The surface covered by this nanobody was made mostly of loops, with a few helical residues alongside, on the thioredoxin domain of OST6, an oligosaccharyltransferase subunit from Saccharomyces cerevisiae.

The target sequence was: QLKDDTGVITVTADNYPLLSRGVPGYFNILYITMRGTNSNGMSCQLCHDFEKTYHAVADVIRSQAPQSLNLFFTVDVNEVPQLVKDLKLQNVPHLVVYPPAESNKQSQFEWKTSPFYQYSLVPENAEN

The nanobody started as: EVQLLESGGGEVQPGGSLRLSCAASGFTISSYFMSWYRQAPGKQREWVSIIETSGDINYAESVKGRFTISRDNAKNTLYLQMSSLRAEDTAVYYCARHANDGYIRLVGDNVDYWGQGTLVTVKP

Predicted complex (target, then binder):
């Protein structure tokens, strides 16, 4: 797996089919972002602002809690449009968390179909 | 009430120039991403240019180098300076305000208000 200096794994179009099977014994944490612009020339400042925080959290966990069962991923929707379809995403950014699969469900675990938690990255009025 | 009023359209010869204006009322223009779109007869509306709250600017490839978007915050007005005009630039040009909720849509244009449009005709 291709980890950067902070321990975050970059998902690409080439590795997405394998990585999307997930790692059932771990929390799989996905930061879904957009680098560059959408088709209307819009860039995502919120995506860029939270990416620093995301990498900082991953780095802290890697250095201070190395035995933890957490895997941190980043996914750029412009690079991996299949993820947008698989998770039915309408906008960016998203922070998505898959808890560790129960032992009797580990062979069935995958990002497309497994239950996940999604967290708001805009404090107030982010219910959309 | 939010209103966007475009002006400055008209007929021009190929290679000519026009400046479009969009007078905004009911909101502060610098607080929103603002865009120009255009719609040629029988075609779908297409994005032309955007100026973001930060001042960052992007253009559709078809107009890059020929069109310049700008805003005047004191006049609460958006501009599109068009030069080197071509027949394919003939369209109704629309001023647009994008929703300001921090998220970026992956589908659609995220426009919450449109102007009524101003016609630009480049004679063949």
């Amino acid at each position: 797996q291709l980890k950067d200096d902070t321990g975050v794994i970059t998902v690409t179009a080439d590795n997405y089919p394998l990585l999307s099977r997930g790692v059932p014994g771990y929390f799989n944490i996905l930061y879904i972002t957009m680098r560059g612009t959408n088709s209307n020339g819009m860039s995502c400042q919120l995506c860029h602002d939270f990416e620093k925080t995301y990498h900082a959290v991953a780095d802290v966990i890697r250095s201070q809690a190395p035995q933890s069962l957490n895997l941190f991923f980043t996914v750029d929707v412009n690079e991996v449009p299949q993820l947008v379809k698989d998770l039915k995403l309408q906008n960016v950014p998203h922070l998505v968390v898959y808890p560790p699969a129960e032992s009797n469900k580990q062979s069935q675990f995958e990002w497309k179909t497994s239950p996940f938690y999604q967290y708001s990255l805009v404090p107030e009025n982010a219910e959309n | 009430e939010v209103q966007l009023l475009e002006s400055g359209g008209g007929e021009v010869q190929p290679g000519g120039s026009l400046r479009l204006s969009c007078a905004a009322s009911g909101f502060t223009i610098s607080s929103y991403f603002m865009s120009w779109y255009r719609q040629a007869p029988g075609k779908q509306r297409e994005w032309v240019s955007i100026i973001e709250t930060s001042g960052d600017i992007n253009y559709a490839e078809s107009v890059k180098g020929r069109f310049t978007i700008s805003r005047d915050n004191a006049k609460n007005t958006l501009y599109l300076q068009m030069s080197s005009l071509r027949a394919e630039d003939t369209a109704v040009y629309y001023c647009a305000r994008h929703a300001n909720d921090g998220y970026i849509r992956l589908v659609g244009d995220n426009v919450d208000y449109w102007g009524q449009g101003t016609l630009v005709t480049v004679k063949p």

Residues are numbered sequentially along each chain, without an antibody scheme. At the start, the binder's framework and all three CDRs gathered around the target loop from N38 to C44, while CDR3 also ran along target L89 to P93 and reached V122.

Every structure and outcome here was computed, and none was confirmed by experiment. Each variant was made from, and compared with, the best design so far, which I'll call the template.

## Variant 1: S31T/F33Y

For the S31T/F33Y variant, predicted affinity improved. In CDR1, the tyrosine lay against target M42 as the phenylalanine had, and added a hydrogen bond to the backbone of target S43. Binder position 31 made no steady contact before or after, so the new hydroxyl was the likelier cause, though it wasn't tested alone. Both edits entered the template.

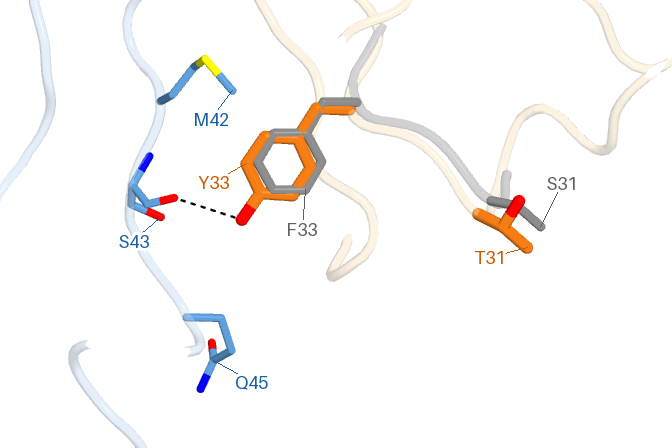
S31T/F33Y is shown with old side chains in gray, new ones in orange, and target M42, S43 and Q45 in blue. The close-ups each come from a single predicted structure, whose polar contacts are dashed; only those that persist from model to model count as bonds in the text.

## Variant 2: Y33A

Computed affinity after Y33A was reduced. Alanine hardly reached target M42 and lost the bond to S43, suggesting that this position needed the tyrosine's bulk, its hydroxyl or both. The template kept Y33.

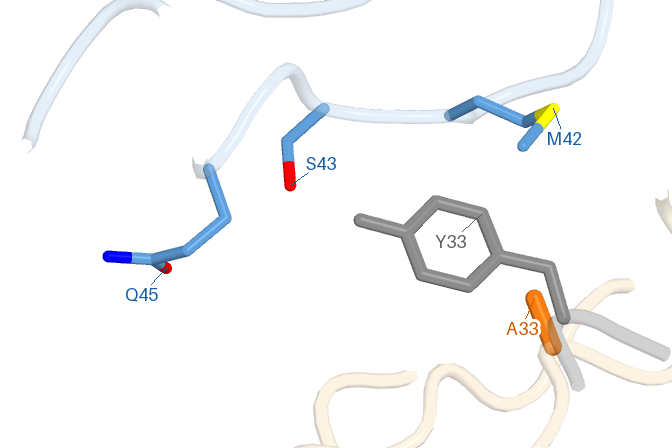
Y33A is shown beside target M42, S43 and Q45.

## Variant 3: Y103G/R105S/N110D

Modelling Y103G/R105S/N110D suggested essentially unchanged binding, and the template stayed. In CDR3, glycine gave up the tyrosine's packing against target N91, V92, P93 and V122, along with its hydrogen bonds. Binder position 105 remained peripheral, and D110 only grazed target M42. New packing by binder D101 on target V122 and N125, and by binder I104 on target V92, may have compensated.

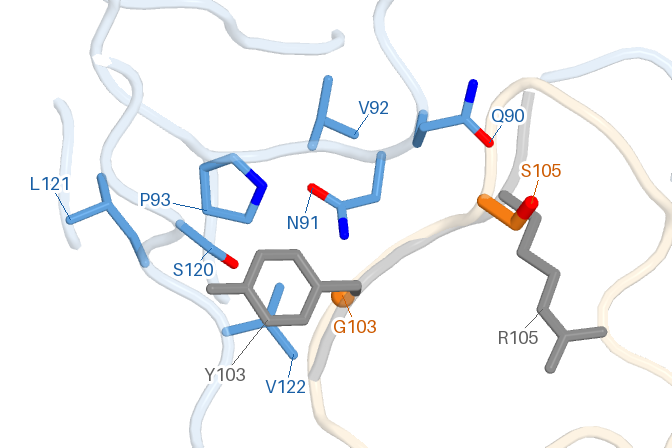
Y103G and R105S are shown with target Q90 to P93 and S120 to V122.

## Variant 4: A99K

As a variant of the template, A99K was predicted to be a stronger binder, and it was carried forward. Neither residue at this CDR3 position touched the target steadily. Among several shifts further along the loop, binder V107 gained packing and a backbone hydrogen bond with target Q90, so the lysine probably acted indirectly, through the shape of CDR3.

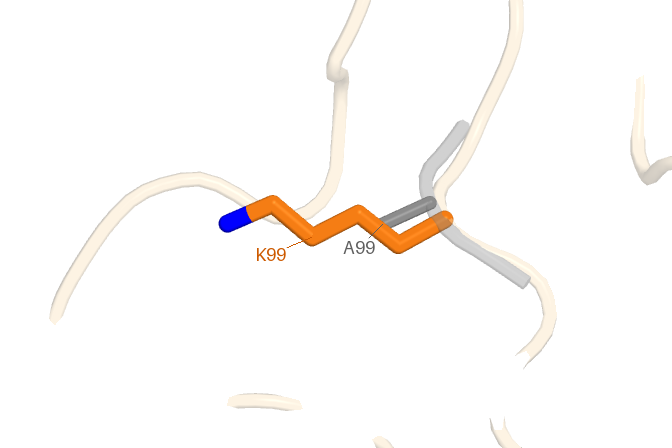
A99K is shown with no target residue near enough to draw.

## Variant 5: Y33Q

The short version for Y33Q was a prediction of slightly worse binding, so it was set aside. Glutamine can form hydrogen bonds, but here it only brushed target M42 and S43. A rigid ring presumably did better at covering the methionine while holding a polar group in place.

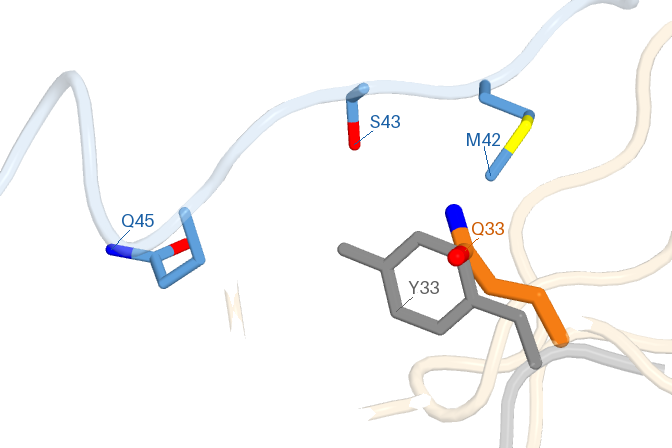
Y33Q is shown near target M42, S43 and Q45.

## Variant 6: Y103G/V107T/N110D

If Y103G/V107T/N110D were made, binding would be expected to suffer badly, so the template stood. Glycine again surrendered the packing around target P93, and D110 loosened from target M42. This time binder position 107 also lost its packing and backbone bond with target Q90. The losses may have compounded, although the template had also changed since variant 3.

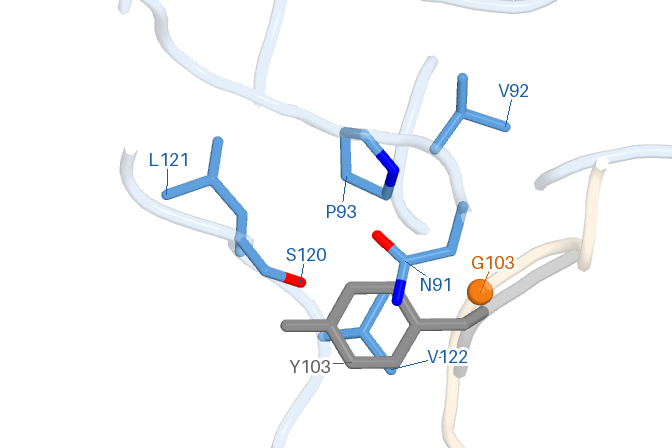
Y103G is shown with target N91 to P93 and S120 to V122.

## Variant 7: I104V/N110D

For the I104V/N110D variant, modelled affinity declined, and the pair was dropped. The shorter valine kept the backbone bond to target V92 and the contact with C44, but traded packing on M34, M42 and V92 for N38. Binder D110 still met target M42, while binder Y33 and Y103 lost hydrogen bonds. Either less hydrophobic coverage or the new charge could have been responsible.

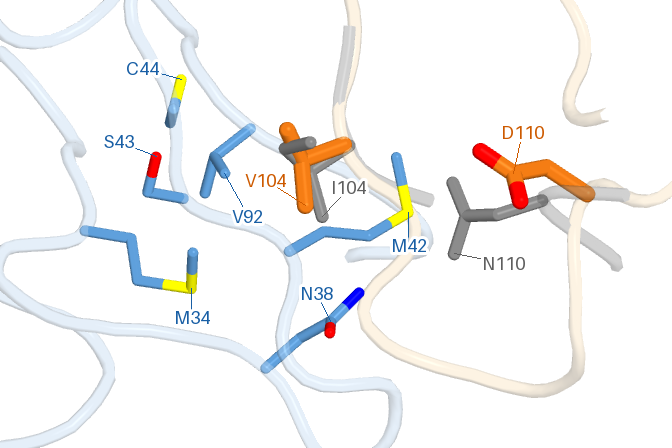
I104V/N110D is shown with target M34, N38, M42 to C44 and V92.

## Variant 8: G102A/Y103I/I104H

Predicted affinity after G102A/Y103I/I104H was sharply reduced, and the template was retained. Binder Y103 and I104 had covered largely hydrophobic surface, but this variant could not be placed reliably, so its contacts explained nothing. Restricting a flexible glycine and introducing a polar histidine may both have disturbed the fit.

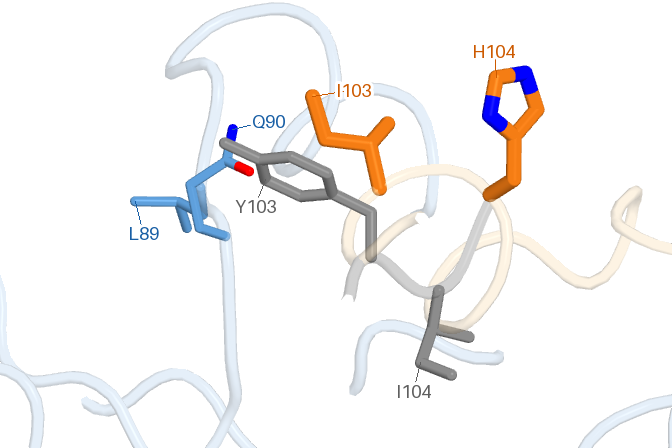
Y103I and I104H are shown near target L89 and Q90, with the old binder laid onto the new pose.

## Variant 9: L106W

Modelling L106W suggested poorer binding, so leucine stayed. It had nestled among target V77, V84, L89, Q90 and N91. Tryptophan kept those contacts and added target V92, but binder Y103 lost its bonds to the backbone of target L121 and V122. The larger ring may have fitted only by displacing the neighbouring part of CDR3.

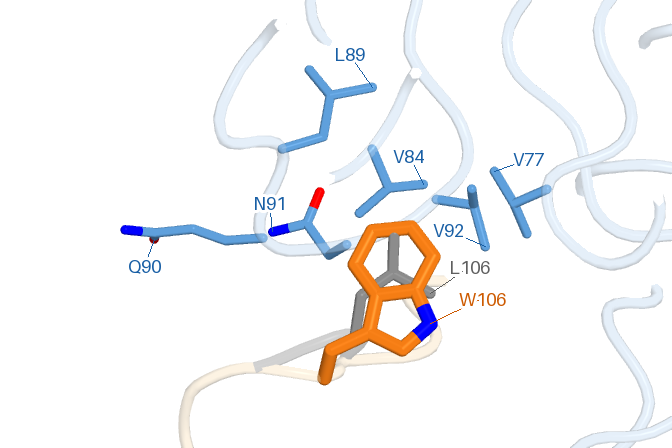
L106W is shown among target V77, V84 and L89 to V92.

## Variant 10: G102V/Y103A/N110I

Against the template, G102V/Y103A/N110I was predicted to be a far weaker binder and was discarded. Valine reached target V122, alanine lost the tyrosine's hydrogen bonds and some of its packing, and isoleucine met target N40 instead of M42. Binder I50 and H98 also came away from target M42, suggesting a disturbance well beyond the edited sites.

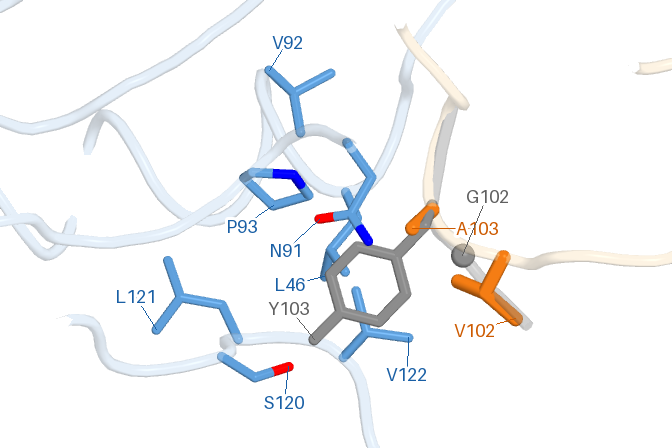
G102V and Y103A are shown with target L46, N91 to P93 and S120 to V122.

## Variant 11: Y33F/D101F/G102M

In short, the prediction for Y33F/D101F/G102M was much worse binding, and it went no further. Without its hydroxyl, binder position 33 lost the bond to target S43. The bulky CDR3 replacements found target V122, P123, A126 and E127, while binder Y103 slipped off target V92 and P93. The new contacts apparently came at the expense of the loop's seating.

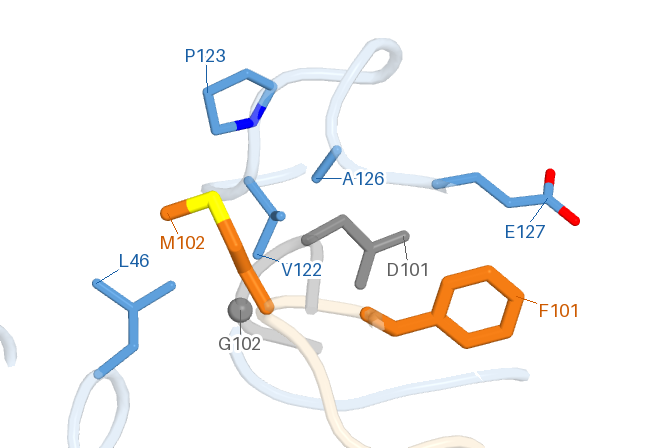
D101F and G102M are shown with target L46, V122, P123, A126 and E127.

## Variant 12: I104V/L106T

If I104V/L106T were made, binding would be expected to fall steeply, so the template was unchanged. Valine preserved most of the isoleucine's contacts. Threonine formed hydrogen bonds to the target backbone from L89 to N91 but lost the leucine's packing on V77, V84, L89 and Q90. Those polar bonds were probably a poor exchange for filling a hydrophobic patch, though L106T wasn't tested alone.

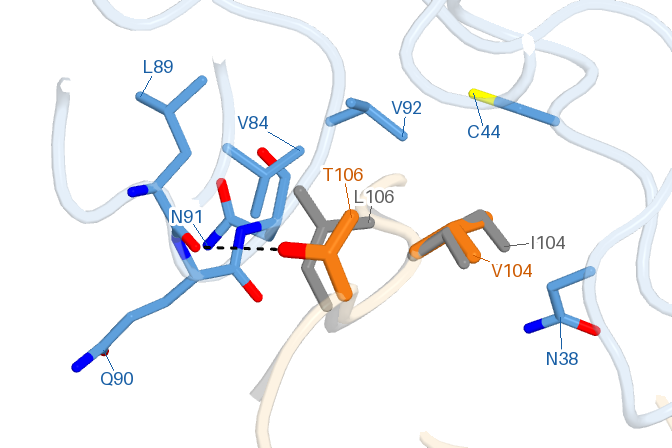
I104V/L106T is shown with target N38, C44, V84 and L89 to V92.

## Variant 13: E52L/Y103G/I104V

For the E52L/Y103G/I104V variant, predicted affinity improved slightly, and all three edits entered the template. In CDR2, leucine lost the glutamate's hydrogen bonds to target S43. Glycine shed the tyrosine's contacts, while valine held on to target M34, C44 and the V92 backbone.

Meanwhile, binder Y33 gained a bond to the side chain of target S43, and binder W47 and D101 settled against target S39 and V122, respectively. Since both CDR3 edits had appeared in weaker variants, any benefit seemed to depend on the combination.

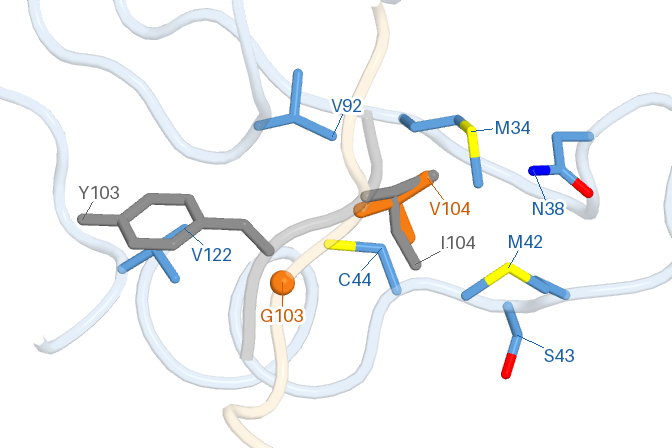
Y103G and I104V are shown with target M34, N38, M42 to C44, V92 and V122.

## Variant 14: D101N/R105S/V107T

Computed affinity after D101N/R105S/V107T was about the same, and the edits were not kept. Asparagine still rested on target V122, and serine, like arginine, only skimmed the surface. Threonine lost the backbone bond to target Q90 but, unlike in variant 6, kept its packing there, which may have helped.

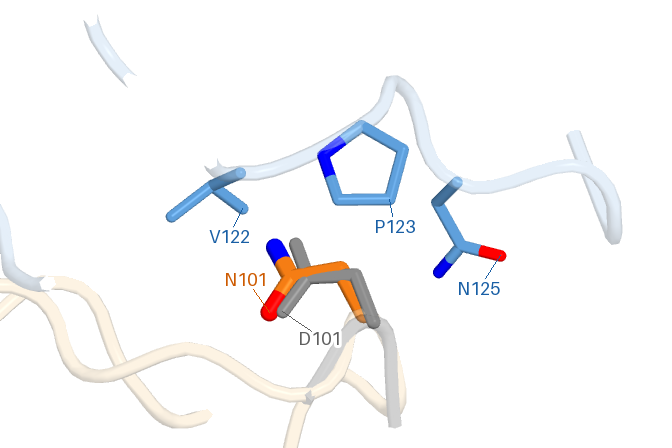
D101N is shown beside target V122, P123 and N125.

## Variant 15: H98S

Modelling H98S suggested little change in binding, and histidine stayed. The small serine largely withdrew from target M42, while its CDR3 neighbours K99 and N100 picked up contacts with target E127, perhaps balancing the loss.

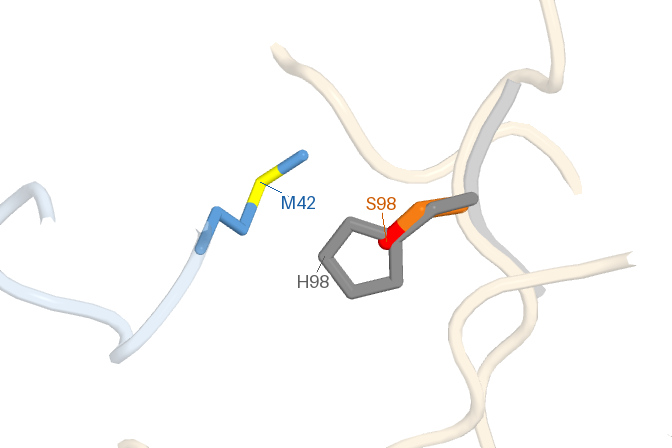
H98S is shown next to target M42.

## Variant 16: D101N

As a variant of the template, D101N alone was predicted to be a weaker binder and was rejected. Removing the charge preserved packing on target V122, but binder Y33 lost its bond to the target S43 side chain. Binder G102 also lost its bond to target Q45, as it had without penalty in the previous two variants. The contacts didn't settle why this edit was tolerated in variant 14.

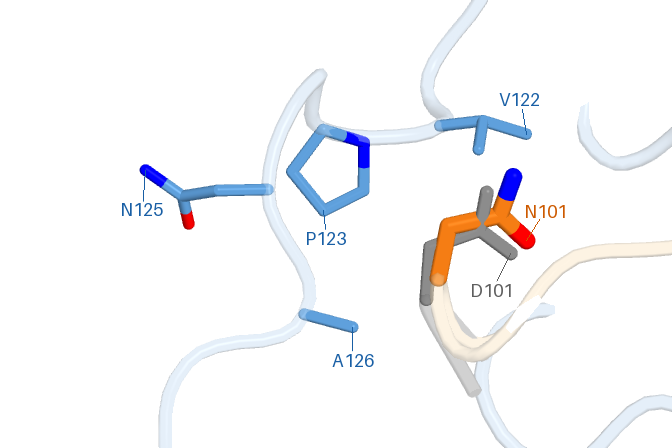
D101N is shown with target V122, P123, N125 and A126.

## What the predictions favored

The best design overall was variant 13, carrying S31T/F33Y/E52L/A99K/Y103G/I104V. It was predicted to bind far better than the start, with a confidently modelled interface.

Its sequence was: EVQLLESGGGEVQPGGSLRLSCAASGFTISTYYMSWYRQAPGKQREWVSIILTSGDINYAESVKGRFTISRDNAKNTLYLQMSSLRAEDTAVYYCARHKNDGGVRLVGDNVDYWGQGTLVTVKP

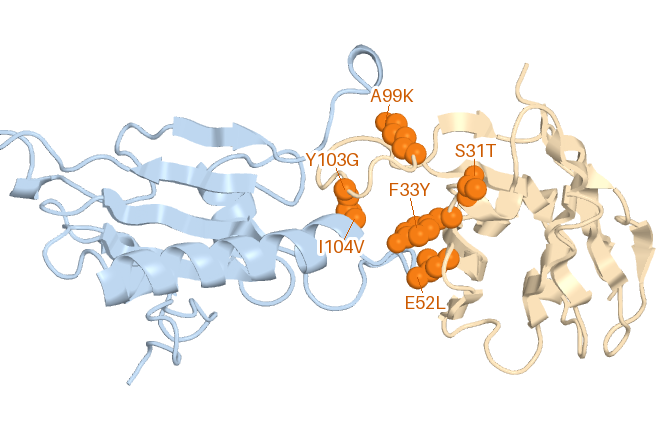
The final complex is shown with the target in pale blue, the binder in pale orange, and side chains changed from the start as orange spheres.

So what did this target want? The predictions favored enclosing its loop from S39 to C44. Binder Y37, W47 and N58 supplied hydrogen bonds, binder I50, H98 and N110 surrounded target M42, and tyrosine at binder position 33 offered both a ring for that methionine and a hydroxyl for target S43.

In CDR3, they favored backbone pairing, from binder G102 to target Q45 and L46, binder V104 to target V92, and binder L106 and V107 to target Q90. The preferred binder side chains were a branched hydrophobe at 104, leucine at 106, aspartate at 101 and, away from direct contact, lysine at 99. Glycine suited binder position 103 only in some combinations.

The predictions argued against removing the binder's ring at 33, placing tryptophan or probably a small polar residue at 106, and replacing G102, although that glycine was only ever changed together with other residues.